Designing a minibinder against an archaeal Fic protein

The surface our binder covers is mostly helical, with a patch of hydrophobic side chains bordered by acidic and basic residues. It belongs to a Fic family protein from a Candidatus Woesearchaeota archaeon.

Here is the target: MLTKQDIIEVNKEFDKGRIVNEGSLDFAISSVRKTKDWVTQLAYILRAIIVDHVFEEGNKRTAAALFVGYCKVHKRAYDNYKLELLIRDLILKNITDIAEIRTRIKDAIV

And here is the starting minibinder, 82 residues long: DLTEDDVVDIIDELVEEKGKSPKEVFKELAEMIRSGEIDVSDVDIKFVAAIVFIFLAFYGRFTPEEKKEAGELNREFREEFS

Predicted starting complex, target first:
Amino acid sequence: MLTKQDIIEVNKEFDKGRIVNEGSLDFAISSVRKTKDWVTQLAYILRAIIVDHVFEEGNKRTAAALFVGYCKVHKRAYDNYKLELLIRDLILKNITDIAEIRTRIKDAIV
Amino acid sequence: DLTEDDVVDIIDELVEEKGKSPKEVFKELAEMIRSGEIDVSDVDIKFVAAIVFIFLAFYGRFTPEEKKEAGELNREFREEFS
């Protein structure tokens, strides 16, 4: 199970790991701990990073890496175009509903 | 030509099937790249490094200290081959 520090370390591959919205990250991690459904876990993480803009920089790259990492751990292929569309839509449409985010994640999984 | 997915598959084998430590994973991957066994010239190495770390974090058999070391080694690996 990924911890808060693990997500910070992922962002450090693209930027500095500097958190500008710690409350949203803490809520996402708390929510991840409450479910074993990895798609739901990923939905909370993507919402925090993309919609709530948890890091100073590198949020899109961090979210994409976490999406791909979750898929690989769970042995699922994904559609790169639909992943790009998912990230774009979370930003542009300000999607905060976890069920909607879960649906869009499932749409990107092959 | 190697993809990000291919690198992740190699790492999955090293950890899951062969029980390699984070240090051993980076050493063996670096040797494969240096020898030309794998070619990462068209690969986004920062993205691969992030995925490698996520994989290692998920396996749960590494101590917090080992995960911190893996993150440091991963960034050193990225710098060597970027």

The binder's third helix lays F47, A50, I51, F53, I54, F55 and F58 across the patch, which includes the target's V10, F14, A65, V68 and V73. Its first helix pairs with the target's lysines K72 and K75, and its fourth with the acidic D6, E9 and E13.

All the structures and outcomes here are computed, so any judgment of binding reflects a predicted interface with no experiment behind it. Each candidate makes substitutions in the binder and is compared with the baseline, the best design so far, which stays in place unless a candidate improves on it.

We begin with D5S+F58L, and the prediction is essentially unchanged. Serine gives up the salt bridge to the target's K72, while leucine still reaches the target's L2, Y70 and V73, as phenylalanine did. That one bridge appears dispensable here.

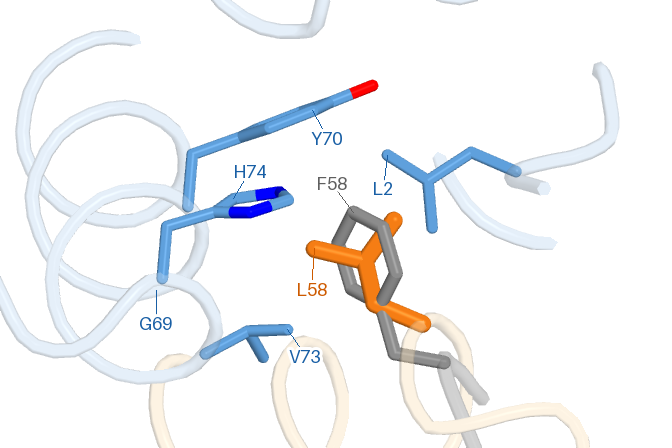
F58L beside the target's L2, Y70 and V73, with the old side chain gray, the new one orange and target residues blue. Throughout, dashed lines are the polar contacts of just the one model drawn; the discussion ignores those that don't recur across predictions.

I54G+N74G brings a large predicted loss, and the binder can no longer be placed with confidence. Its I54 sat among the target's V10, A65, L66 and G69, and its N74 hydrogen-bonded to the target's E13. Glycine removes both side chains and tends to loosen helices, so either substitution could be responsible.

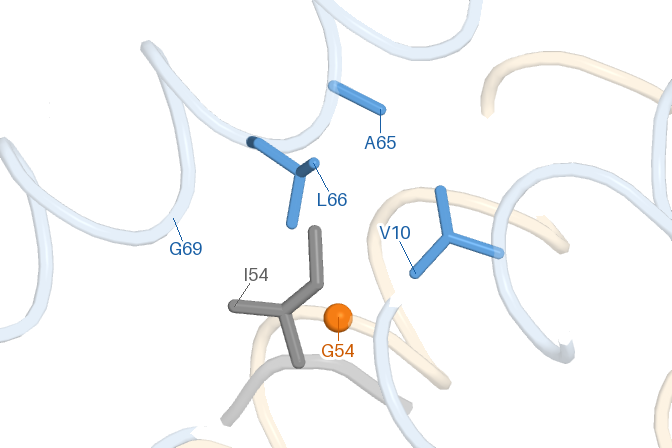
I54G with the target's V10, A65, L66 and G69.

A49K makes no real difference. Alanine only grazed the target's E13, and lysine now rests against it, but the binder's R78 loses its salt bridge to that glutamate and its F47 leaves the target's F14. The changes may simply cancel.

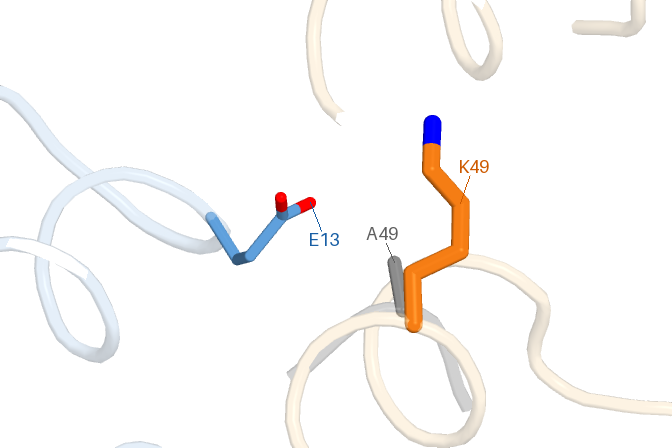
A49K next to the target's E13.

With A57F+R75Q we get a predicted loss, and no reliable pose to inspect. The binder's small A57 lay against the target's D6, and its R75 paired with the target's E9. Crowding by the new ring and removal of the charge pair are both plausible causes.

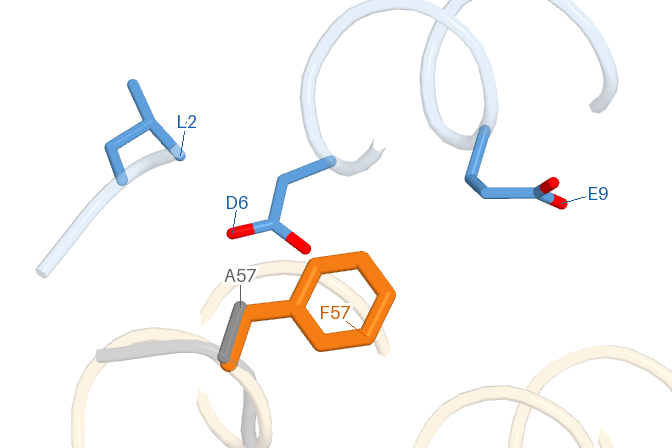
A57F near the target's L2, D6 and E9.

K46R+A70V gives a predicted gain and becomes the baseline. Arginine leans on the target's F14, as lysine did, although it brings a positive charge near the target's R61. Binder position 70 has no lasting contact with the target before or after. The contacts don't explain the improvement, and we can't assign it to either substitution.

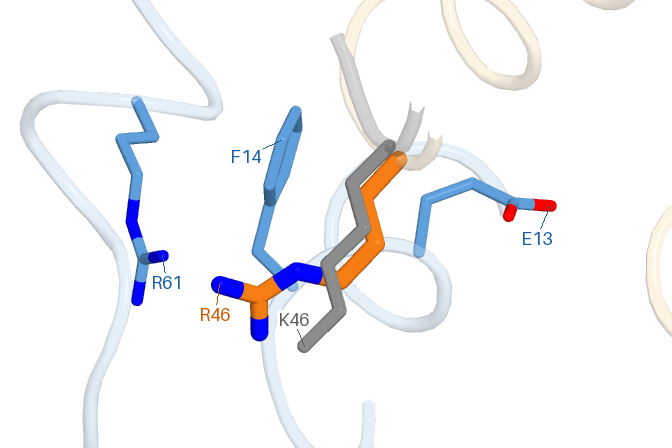
K46R with the target's E13, F14 and R61.

For D9W+F58V, the result is a large predicted loss. Neither residue at binder position 9 holds a steady contact. At 58, phenylalanine spanned the target's M1, L2, Y70 and V73, whereas valine meets only L2 and D6. Since leucine was tolerated earlier, valine may be too short, though the tryptophan could also do harm.

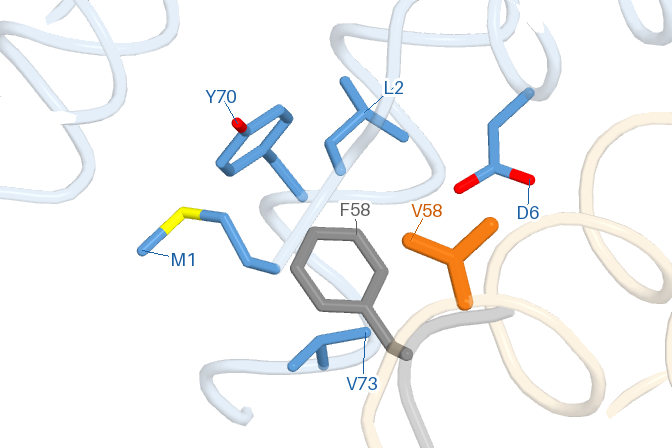
F58V among the target's M1, L2, D6, Y70 and V73.

R46N+Y59F comes out as a predicted loss. Asparagine keeps contact with the target's F14 and takes away the like charge near R61, while at binder position 59 a faint touch on the target's K75 disappears. These small changes offer no clear explanation.

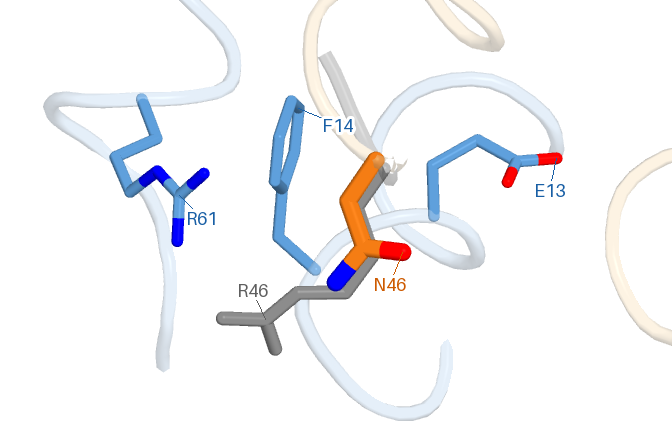
R46N facing the target's E13, F14 and R61.

I54W, on its own, produces a large predicted loss and leaves the binding pose uncertain. Isoleucine fitted between the target's V10, A65, L66 and G69. Tryptophan is hydrophobic too, but much bulkier, so the likely problem is space. Together with the glycine candidate, this suggests a site that needs filling to a particular size.

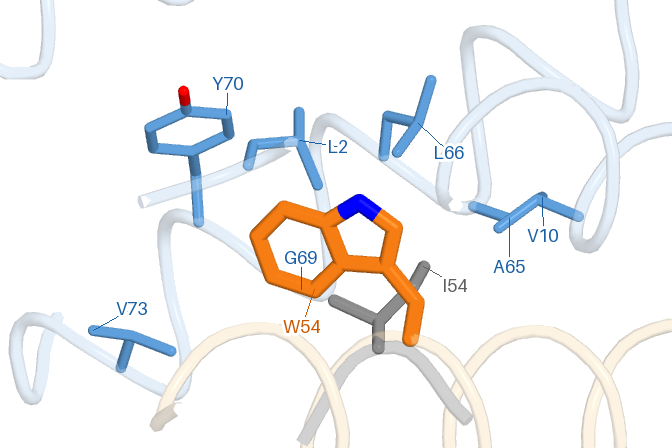
I54W amid the target's V10, A65, L66, G69 and neighboring residues.

Next comes D5N+A50S, a large predicted loss with no dependable placement of the binder. Its D5 paired with the target's K72, and its A50 nestled against the target's E13 and F14. An earlier candidate dropped that bridge at no evident cost, so suspicion falls on the new hydroxyl in a close hydrophobic contact, though serine isn't tested alone.

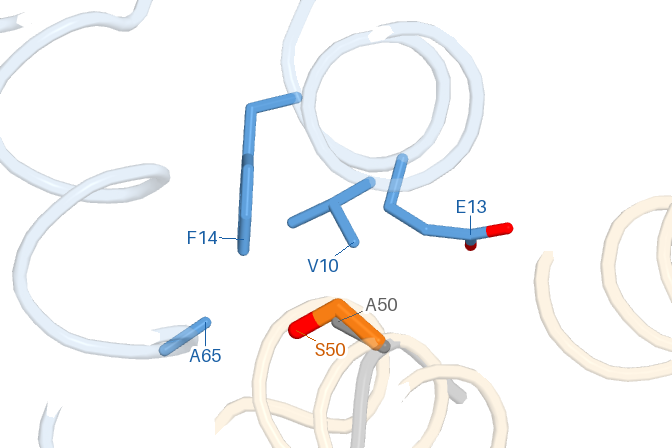
A50S with the target's V10, E13, F14 and A65.

V8I+F58L registers a predicted loss. Isoleucine touches the target's K72 just as valine did, and leucine keeps the target's L2, Y70 and V73 but misses M1. F58L was tolerated with a different partner and baseline, so the cost could come from the bulkier residue at 8 or from the shorter reach at 58.

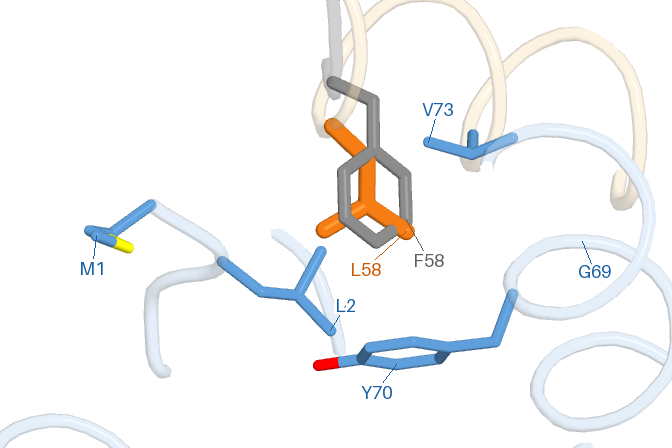
F58L beside the target's M1, L2, Y70 and V73.

A large predicted loss follows R46K+R78Y, and the model settles on no convincing complex. The binder's R46 lay on the target's F14, and its R78 paired with the target's E13. Lysine at 46 worked in the starting design, which points toward the tyrosine, although the R78 bridge has vanished once before without an overall penalty.

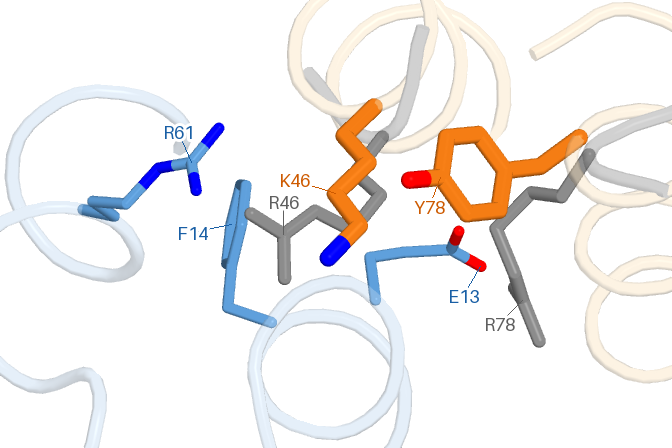
R46K+R78Y around the target's E13, F14 and R61.

F53M leads to a predicted loss. The ring covered the target's D6, E9 and V10, and methionine retains only E9. The binder's A49 moves against the target's E13, but that apparently doesn't make up for exchanging a broad, flat side chain for a thin, flexible one.

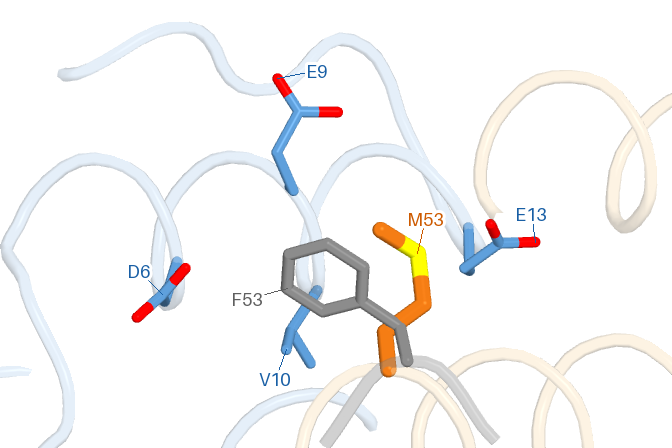
F53M against the target's D6, E9, V10 and E13.

When we make R46I, the predicted loss is large. Isoleucine still touches the target's F14 and removes the like charge near R61, so the contacts alone don't account for it. Perhaps this position suits a long side chain with a polar tip, which would also fit the asparagine result.

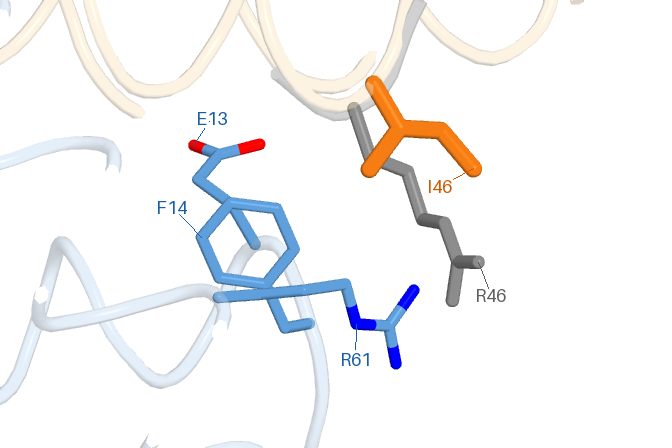
R46I near the target's E13, F14 and R61.

F53H+N74S yields a predicted gain, and we carry both substitutions forward. Histidine gives up the target's D6 and V10 but stays on E9 and adds a hydrogen bond to E13, while serine preserves asparagine's bond to E13. The binder's V8, A49 and A57 also pick up contacts. Methionine lost the same neighbors without adding a bond, so a polar ring may suit this acidic edge, but serine could share the credit.

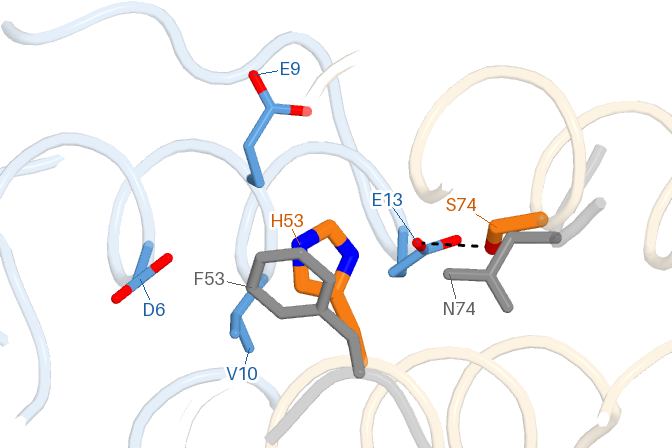
F53H+N74S with the target's D6, E9, V10 and E13.

The pair F47N+I51V shows a large predicted loss. Phenylalanine lay across the target's F14, A65 and V68, whereas asparagine merely brushes F14. Valine keeps V68 but no longer reaches A65. Shrinking two neighbors on the same helix face probably leaves the hydrophobic patch poorly covered.

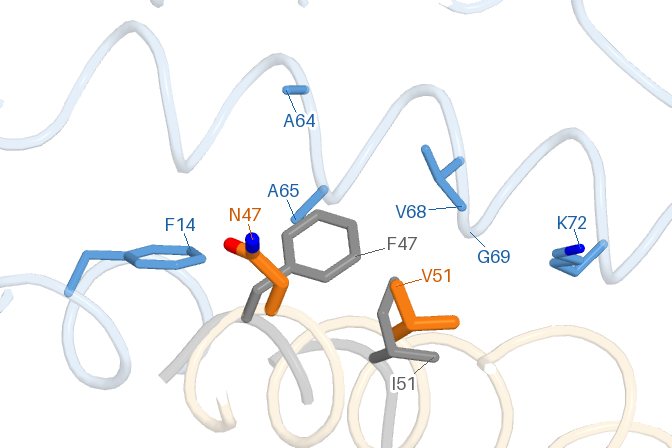
F47N+I51V over the target's F14, A65 and V68.

I51Q alone delivers a predicted gain and takes over as the baseline. Isoleucine rested on the target's A65 and V68, and glutamine instead hydrogen-bonds to the backbone of A65. That bond seems to outweigh the lost packing, including that of the binder's V8 on V68 and its F47 on F14. Even a hydrophobic patch can offer a backbone partner to a side chain with enough reach.

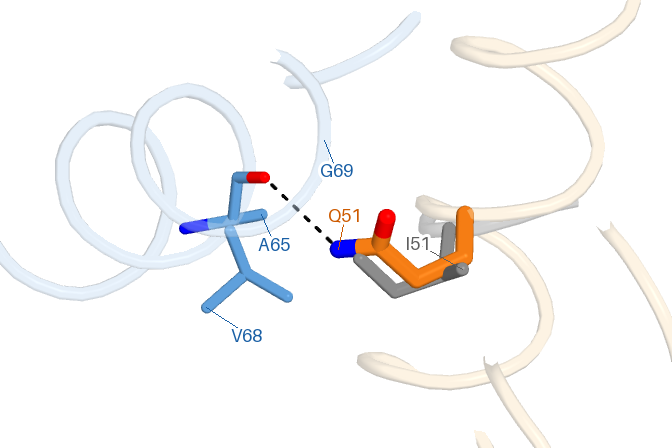
I51Q beside the target's A65, V68 and G69.

From F47E+K67Y comes a large predicted loss. Glutamate leaves the target's A65 and V68 for F14 and a salt bridge with R61. Tyrosine trades the salt bridge with the target's D6 for a hydrogen bond, and lies along Q5, D6 and E9. The new contacts look attractive, but this candidate, like the one with F47N, removes a ring from the hydrophobic patch, and that may matter more.

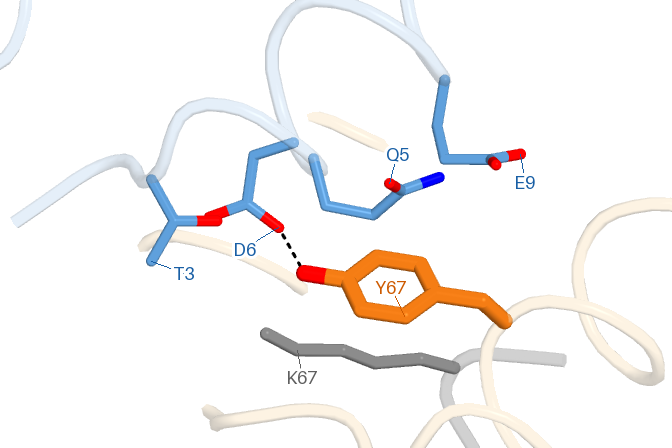
K67Y along the target's T3, Q5, D6 and E9.

A49G+G71A leaves the prediction about level, so the baseline stands. Glycine at 49 weakens the contact with the target's E13, while alanine at 71 just reaches the target's E9. Both positions seem peripheral.

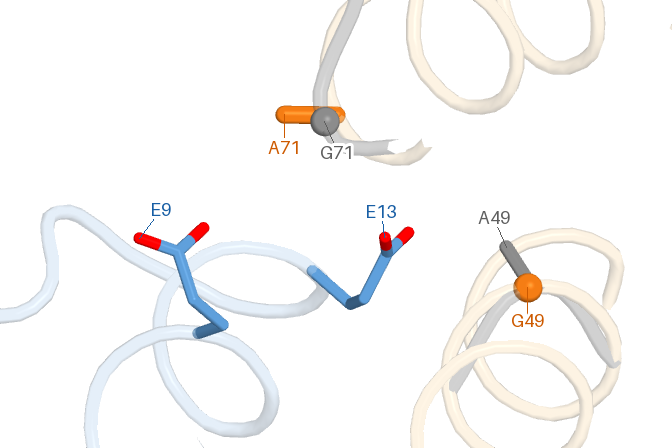
A49G+G71A near the target's E9 and E13.

The best design overall therefore carries K46R+I51Q+F53H+A70V+N74S. It shows a large predicted gain over the start, and its interface is modelled with confidence.

Its sequence is: DLTEDDVVDIIDELVEEKGKSPKEVFKELAEMIRSGEIDVSDVDIRFVAAQVHIFLAFYGRFTPEEKKEVGELSREFREEFS

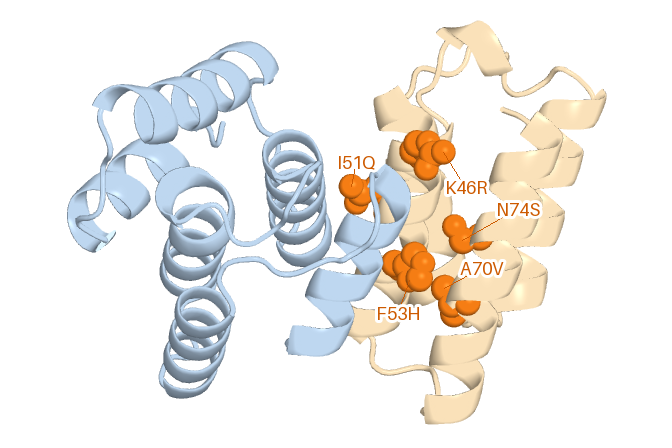
The whole final complex, with the target pale blue, the binder pale orange and side chains that differ from the start as orange spheres.

So what does this target want? The predictions favor a helix with closely fitted hydrophobic side chains. The binder's I54 fills the space by the target's V10, A65, L66 and G69, its F47 covers A65 and V68, and its F55 and F58 flank V73. Alanines at binder positions 50 and 57 appear to suit the close approaches, though the evidence for 47, 50, 57 and 58 comes from paired substitutions, and 55 is untested.

They also favor well-placed polar groups. Glutamine at binder position 51 reaches the backbone of the target's A65, and arginine at 46 lies on F14 while bonding to the backbone of E13. The binder's H53, S74 and R78 converge on that same glutamate. Around the rim, acidic binder residues meet the target's R61, K72 and K75, and the binder's K67 meets D6, although some individual bridges look expendable.

What the predictions disfavor most clearly is tryptophan at binder position 54, isoleucine at 46 and methionine at 53. Less directly, they warn against glycine at 54, a short valine at 58, and a polar replacement for the ring at 47, even one that gains a salt bridge.